The target was an ImmA/IrrE family metallo-endopeptidase from Oscillospiraceae.

Target sequence: MFIDRIYDFTQKTIRKARTADPYELAEQLGITVKYKSFGDLKGTYFISKRQPFIILNDTLDEVMERVVLAHEIGHHQLHRHIAVGNFQEFGYFDMTSKPEKEANLFAANFLITDEDVISLAEEQYTSEQTACMLKIPHQLLLIKMEDMNKRGYGFNLFYVPRGDFLGR

Starting minibinder sequence: SEELQRKIVSLIRSGGDQDEIIELIEKLMQENPELAEEVEEMVEDEDSELDRYISMVVAVAQFFYNLAQQ

Computed backbone of the complex, before any changes:
Amino acid sequence: MFIDRIYDFTQKTIRKARTADPYELAEQLGITVKYKSFGDLKGTYFISKRQPFIILNDTLDEVMERVVLAHEIGHHQLHRHIAVGNFQEFGYFDMTSKPEKEANLFAANFLITDEDVISLAEEQYTSEQTACMLKIPHQLLLIKMEDMNKRGYGFNLFYVPRGDFLGR
Amino acid sequence: SEELQRKIVSLIRSGGDQDEIIELIEKLMQENPELAEEVEEMVEDEDSELDRYISMVVAVAQFFYNLAQQ
């Protein structure tokens, strides 16, 4: 999946599922979500005996948990079919890798609508205020707005989104 | 080895054969004693085969994440 098509794919996912709640989406997709305490890794996705699993670190706050869940659903939707013997596109737990950027963009587009961003920008809120009001990390909003600019919007972004924000 | 690590991640994400995945993880543990210690700690109190496997995969994912930070 090319990164410039993630928005369209995410919108198709939302329309098909009729939900923007990542917990409801995981249930509809048949994904088993479990919680464990582990180091700084926030979550992981895998398949066992044909059953998809998302394991979330139980130390996450509610805002970050929603974001990590949406990110891991992105892996379910985009990255189940990475070729086993071909490593050309496979990022090795590199949070700036193409698969991780695609999952971040899926999460941004799933959790944040274009309309949310436009309406709050028209009310002259800053990007930091907007992220607070939408209950999302500021870095995820920056990823969303950067993608909106690639689709023809004209936001002035004074900050570059960090690709590794979920690795911390 | 890097080839071993890539194969493990690919199989885990694609739903490969679980016995093969366990064999590869055990081989990785042989090469990396700190991973072996973490896996043993995480599976110690698990009662089910599924929960032990989940703990093993999580420990390996944490290990790969730590390597990527270097």
């Amino acid at each position: 999946m090319f990164i410039d098509r993630i928005y369209d794919f995410t919108q198709k996912t939302i329309r098909k599922a009729r939900t923007a709640d990542p917990y409801e989406l995981a249930e509809q997709l048949g994904i088993t979500v479990k919680y464990k305490s582990f180091g700084d890794l926030k979550g992981t996705y895998f398949i066992s005996k044909r059953q998809p699993f998302i394991i979330l670190n139980d130390t996450l706050d509610e805002v970050m948990e929603r974001v990590v869940l949406a990110h891991e659903i992105g892996h379910h939707q985009l990255h189940r079919h990475i070729a086993v013997g071909n490593f050309q596109e496979f990022g090795y737990f590199d949070m700036t890798s193409k698969p991780e950027k695609e999952a971040n963009l899926f999460a941004a587009n799933f959790l944040i609508t274009d309309e949310d961003v436009i309406s709050l920008a028209e009310e002259q809120y800053t990007s930091e205020q907007t992220a607070c009001m939408l209950k999302i990390p500021h870095q995820l909003l920056l990823i969303k707005m950067e993608d909106m600019n690639k689709r023809g919007y004209g936001f002035n972004l004074f900050y570059v989104p960090r690709g590794d924000f979920l690795g911390r | 080895s890097e080839e071993l690590q890539r194969k493990i991640v690919s199989l885990i994400r694609s739903g490969g054969d679980q016995d093969e995945i366990i064999e590869l993880i055990e081989k990785l543990m042989q090469e990396n004693p700190e991973l072996a210690e973490e896996v043993e700690e995480m599976v110690e109190d698990e009662d089910s085969e599924l929960d032990r496997y989940i703990s093993m995969v999580v420990a390996v994912a944490q290990f790969f994440y730590n390597l990527a930070q270097q």

All structures and outcomes described here were computed rather than measured.

The binder bearing S14A/L50F was predicted to engage the target about as tightly as the starting design. Position 14, in helix 1, remained marginal. In helix 4, Phe50 kept leucine's contact with target Phe53 and added target Ser48, but binder Tyr53 and Ile54 lost contacts with those same residues, suggesting that packing was merely redistributed. Neither change was kept.

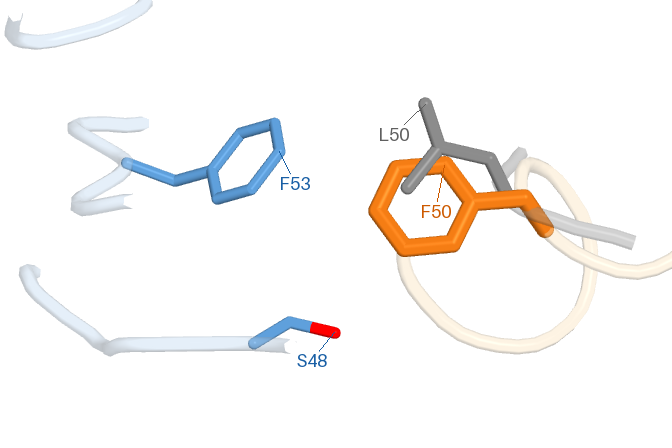
L50F near target Ser48 and Phe53, with the old side chain gray, the new one orange and target residues blue. In every panel, a dashed line is a polar contact in that particular model; the text follows the consensus of the predictions, so the two can differ.

Introduced into helix 1, R6K/V9R left predicted affinity conserved. Lys6 only grazed target Gln88. Val9 had rested against target Tyr92 and Phe93, whereas the charged Arg9 just brushed Phe93. Binder Arg13 gained contact with target Tyr45, perhaps compensating. The mutant was set aside.

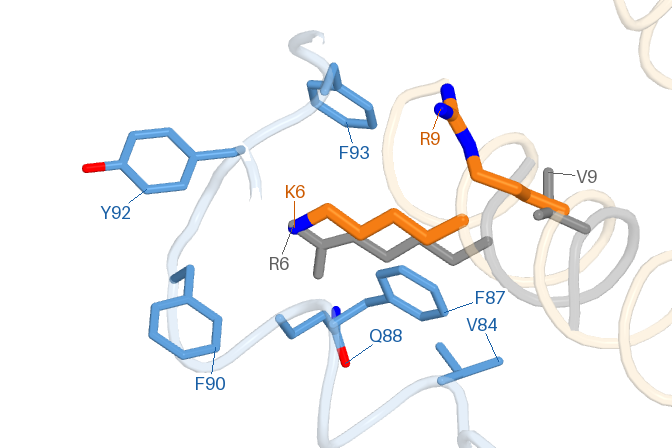
V9R and R6K with target Phe87, Gln88, Tyr92 and Phe93.

The F64Y mutation compromised predicted affinity and was dropped. Either ring at this helix 4 position lay against target Phe93, but binder Ser10 and Ala61 lost contact with target Val84 and Thr44, and binder Gln62 lost its hydrogen bond to the target Asp40 backbone. Accommodating the added hydroxyl may have shifted the binder.

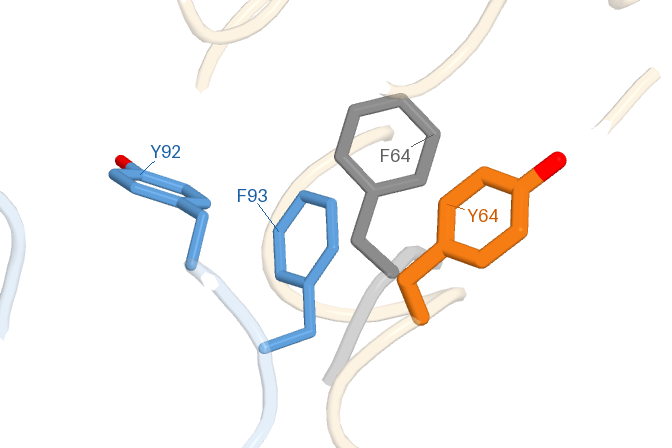
F64Y beside target Tyr92 and Phe93.

Predicted affinity after A61I/Q62H, both in helix 4, was reduced. The bulkier Ile61 kept contact with target Thr44 but exchanged Phe93 for Leu41. Gln62 had hydrogen-bonded to the backbone of target Gly39, Asp40 and Leu41, while His62 only leaned on Phe38. Either crowding or the loss of glutamine's flexible amide could have been responsible, and both changes were discarded.

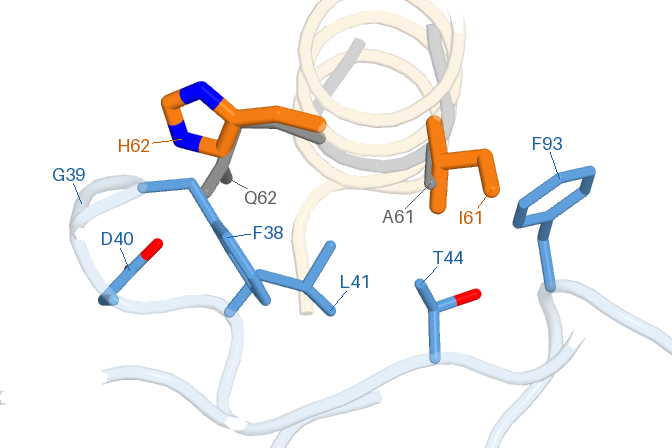
Q62H and A61I with target Phe38, Gly39, Asp40, Leu41, Thr44 and Phe93.

The mutant bearing Q5R was expected to bind as tightly as the running best, still the starting design. Neither glutamine nor arginine at this helix 1 position made a steady target contact, so the added charge apparently found no partner. It was not retained.

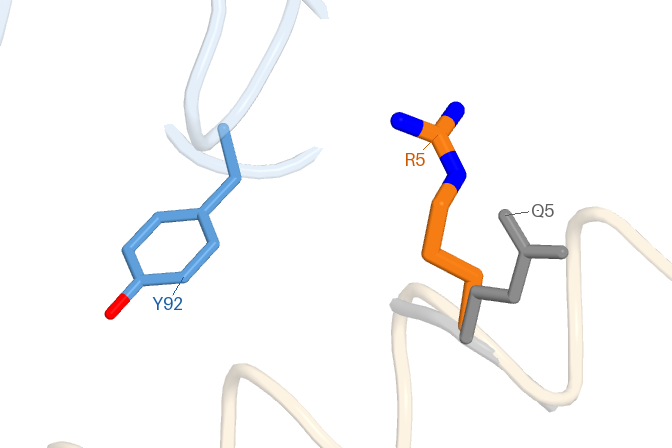
Q5R near target Tyr92.

Introduced into helix 1, I12L improved predicted affinity. Like isoleucine, Leu12 sat against target Phe46 and formed a backbone-to-backbone hydrogen bond with target Ile47. The contacts therefore did not explain the gain, although leucine's different branching may suit the helix or the aromatic surface better. This mutant became the running best.

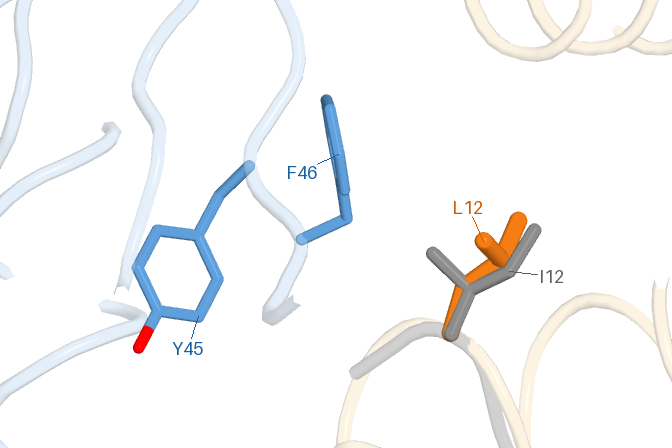
I12L beside target Tyr45 and Phe46.

The L12K/A68V mutation severely compromised predicted affinity. Lys12 kept leucine's contacts and added hydrogen bonds to target Thr44 and the Tyr45 backbone, while position 68 in helix 4 still met target Phe93. However, binder Arg13 lost target Tyr92, and binder Ile54 lost target Lys36 and Phe53. Burying a charge beside target Phe46 may have cost more than the new bonds returned, though the larger Val68 could also have contributed. Both were rejected.

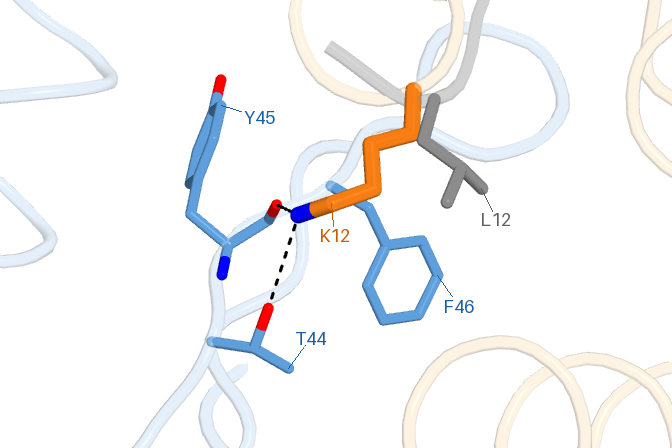
L12K with target Thr44, Tyr45 and Phe46.

Predicted affinity after V9L/Q18D was improved. Val9 had contacted target Tyr92 in the running best, and the longer Leu9 also reached Phe87 and Phe93, a hydrophobic match for this aromatic patch. In helix 2, Asp18 preserved glutamine's hydrogen bond to target Ser48 and settled against Ser48 and Lys49, where a negative charge plausibly helped. Their contributions were not separated, and both were carried forward.

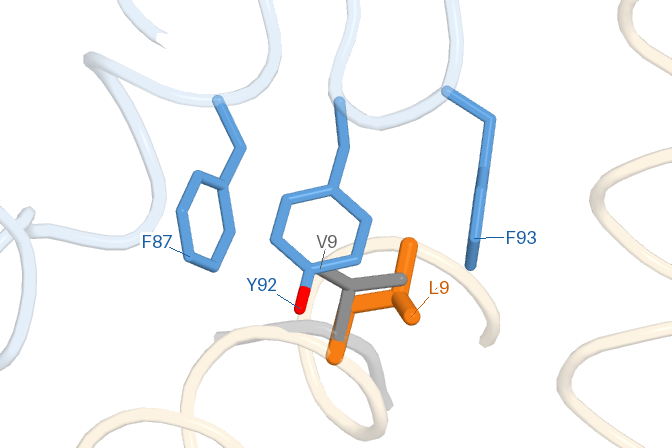
V9L with target Phe87, Tyr92 and Phe93.

The binder bearing L50H/Q69N was modelled as engaging the target about as tightly as the running best. His50 retained contact with target Phe53 and hydrogen-bonded to Ser48. Gln69 had only skimmed target Phe93 and Arg168, whereas Asn69 bonded to the Phe93 backbone. These polar contacts may have done little more than replace bonds to water, and neither change was adopted.

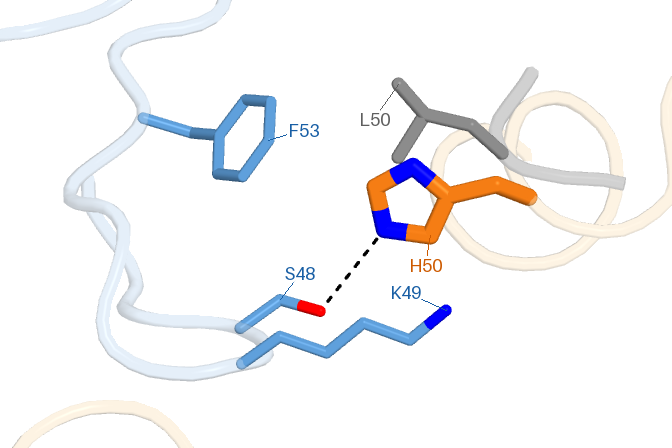
L50H with target Ser48, Lys49 and Phe53.

Introduced alone, L50H conserved computed affinity. His50 again bonded to target Ser48 and touched Phe53, and it reached target Lys49 while binder Asp18 lost its packing there. Position 50 thus appeared tolerant of leucine, phenylalanine and histidine alike. Leucine stayed.

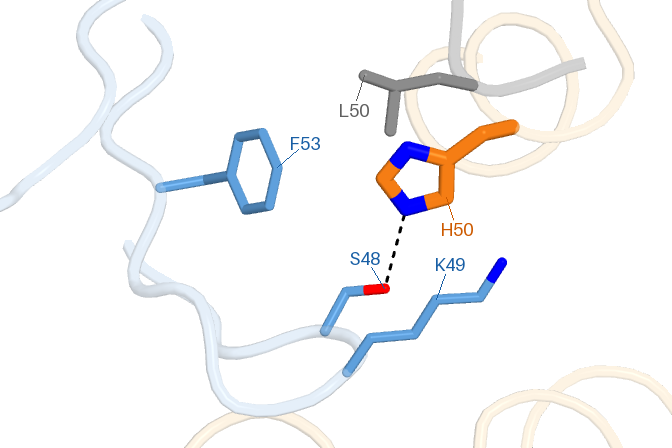
L50H alone beside target Ser48, Lys49 and Phe53.

The S14T/Q69N mutation spared predicted affinity. Thr14, like serine, made only glancing contact with target Ile47 and Arg80. Asn69 again bonded to the target Phe93 backbone, while binder Arg13 lost target Tyr45. A hydrogen bond so near the binder's end evidently offered little net benefit, and the pair was not kept.

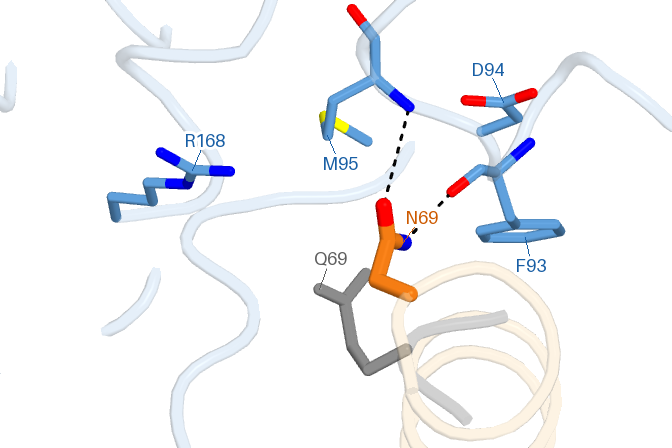
Q69N with target Phe93, Asp94, Met95 and Arg168.

Expected affinity after R6I/R13V was essentially unchanged. Ile6 made firm contact with target Phe87, which arginine had only brushed. Arg13 had spanned target Tyr45, His79, Phe87 and Tyr92, but the short Val13 reached only His79, and binder Ser10 lost target Val84. Gains and losses along helix 1 may have cancelled, and both arginines were retained.

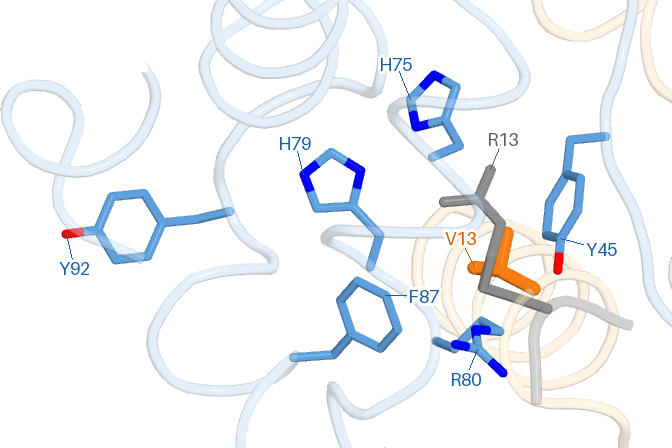
R13V with target Tyr45, His79, Phe87 and Tyr92.

The mutant bearing S48T/Q69N was predicted to bind about as tightly as the running best. Binder position 48, in a loop, made no steady target contact as serine or threonine. Asn69 this time only grazed target Phe93 and Arg168, suggesting that its backbone hydrogen bond was unreliable. The running best stood.

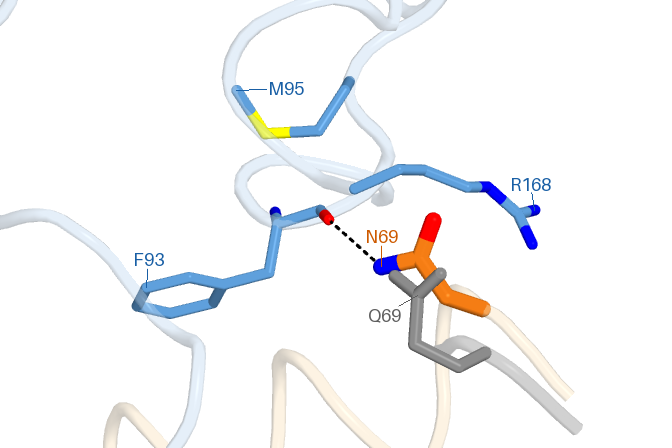
Q69N near target Phe93, Met95 and Arg168.

Introduced together, D18E/F64A left predicted affinity conserved. The longer Glu18 kept aspartate's contacts and added a hydrogen bond to the target Lys49 backbone. Ala64 gave up most of the ring's contact with target Phe93, while binder Arg13 gained a salt bridge to target Glu100. The ring was either dispensable or compensated for. This mutant was not carried forward.

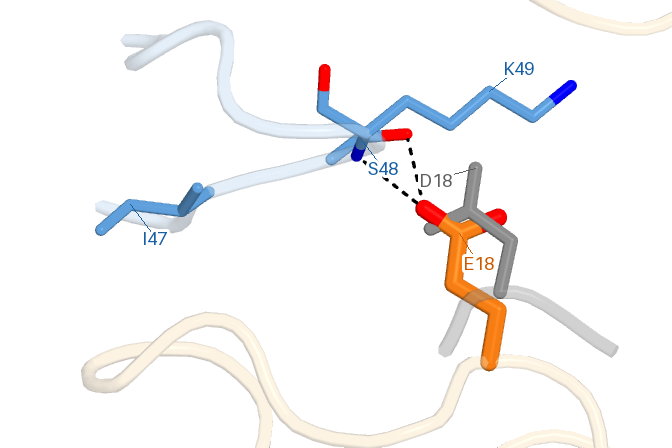
D18E with target Ile47, Ser48 and Lys49.

The R13F/E46T mutation spared computed affinity. Phe13 kept target Tyr92 but exchanged Tyr45, His79 and Phe87 for His75 and Phe90, remaining among aromatic rings. In the binder loop, Thr46 lost glutamate's salt bridge to target Lys36, but binder Asp51 formed one instead, possibly masking the loss. Neither change was retained.

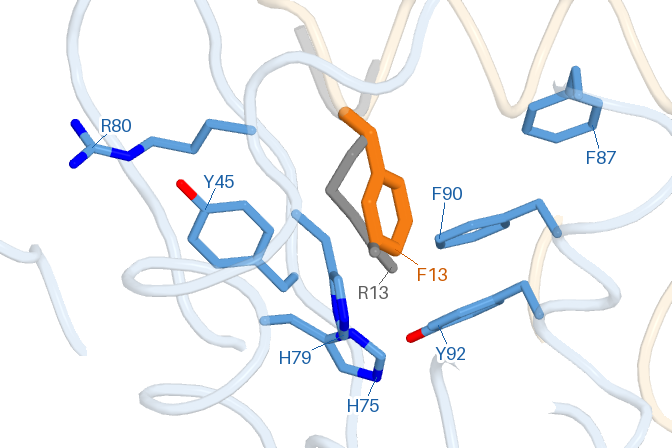
R13F with target Tyr45, His75, His79, Phe87, Phe90 and Tyr92.

Predicted affinity after Q5L/F64A was improved. Leu5 packed against target Phe93, whereas glutamine had made no steady contact. Ala64 no longer met that ring, and binder Leu9 and Arg13 lost target Phe93 and Tyr45, respectively. Because F64A had brought no gain alongside D18E, the hydrophobic Leu5 was a plausible contributor, perhaps using room freed by alanine, but it was never tested alone. Both changes were kept.

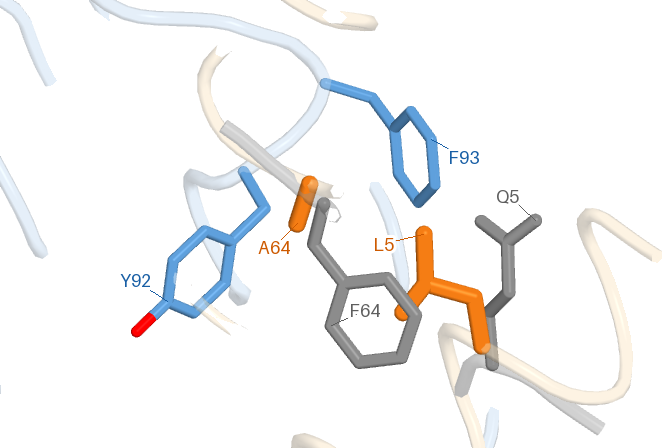
F64A and Q5L with target Tyr92 and Phe93.

The best design overall carried Q5L/V9L/I12L/Q18D/F64A. It had a confidently modelled interface and was predicted to bind far better than the starting design.

Final sequence: SEELLRKILSLLRSGGDDDEIIELIEKLMQENPELAEEVEEMVEDEDSELDRYISMVVAVAQFAYNLAQQ

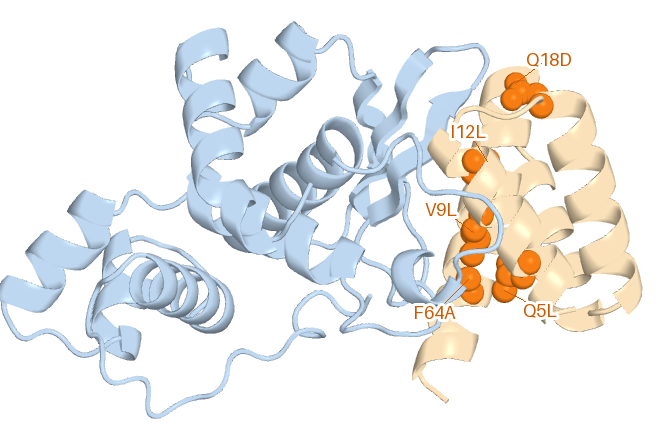
The final complex, with the target pale blue, the binder pale orange and side chains that differ from the start as orange spheres.

For this target, the predictions favored nonpolar side chains along binder helix 1: Leu5 against target Phe93, Leu9 against Tyr92, and Leu12 against Phe46 with its backbone bonded to Ile47. An acidic residue at binder position 18 suited target Ser48 and Lys49, and a nearby carboxylate, Glu46 or Asp51, paired with target Lys36. In helix 4, Leu50, Tyr53, Ile54, Val57 and Val58 supplied hydrophobic cover for target Phe38, Phe46, Phe53 and Ile55, while Tyr65 lay against target Asp40, Leu41, Gly167 and Arg168, although of these binder positions only 50 was varied.

The predictions also favored keeping the small Ala61 with the backbone-bonding Gln62, and allowed alanine at position 64. They argued against tyrosine at 64, isoleucine at 61 combined with histidine at 62, and especially lysine at 12 combined with valine at 68. Binder positions 6, 13, 14, 48, 50 and 69 tolerated the changes tried, and extra hydrogen bonds at 50 and 69 brought no predicted gain.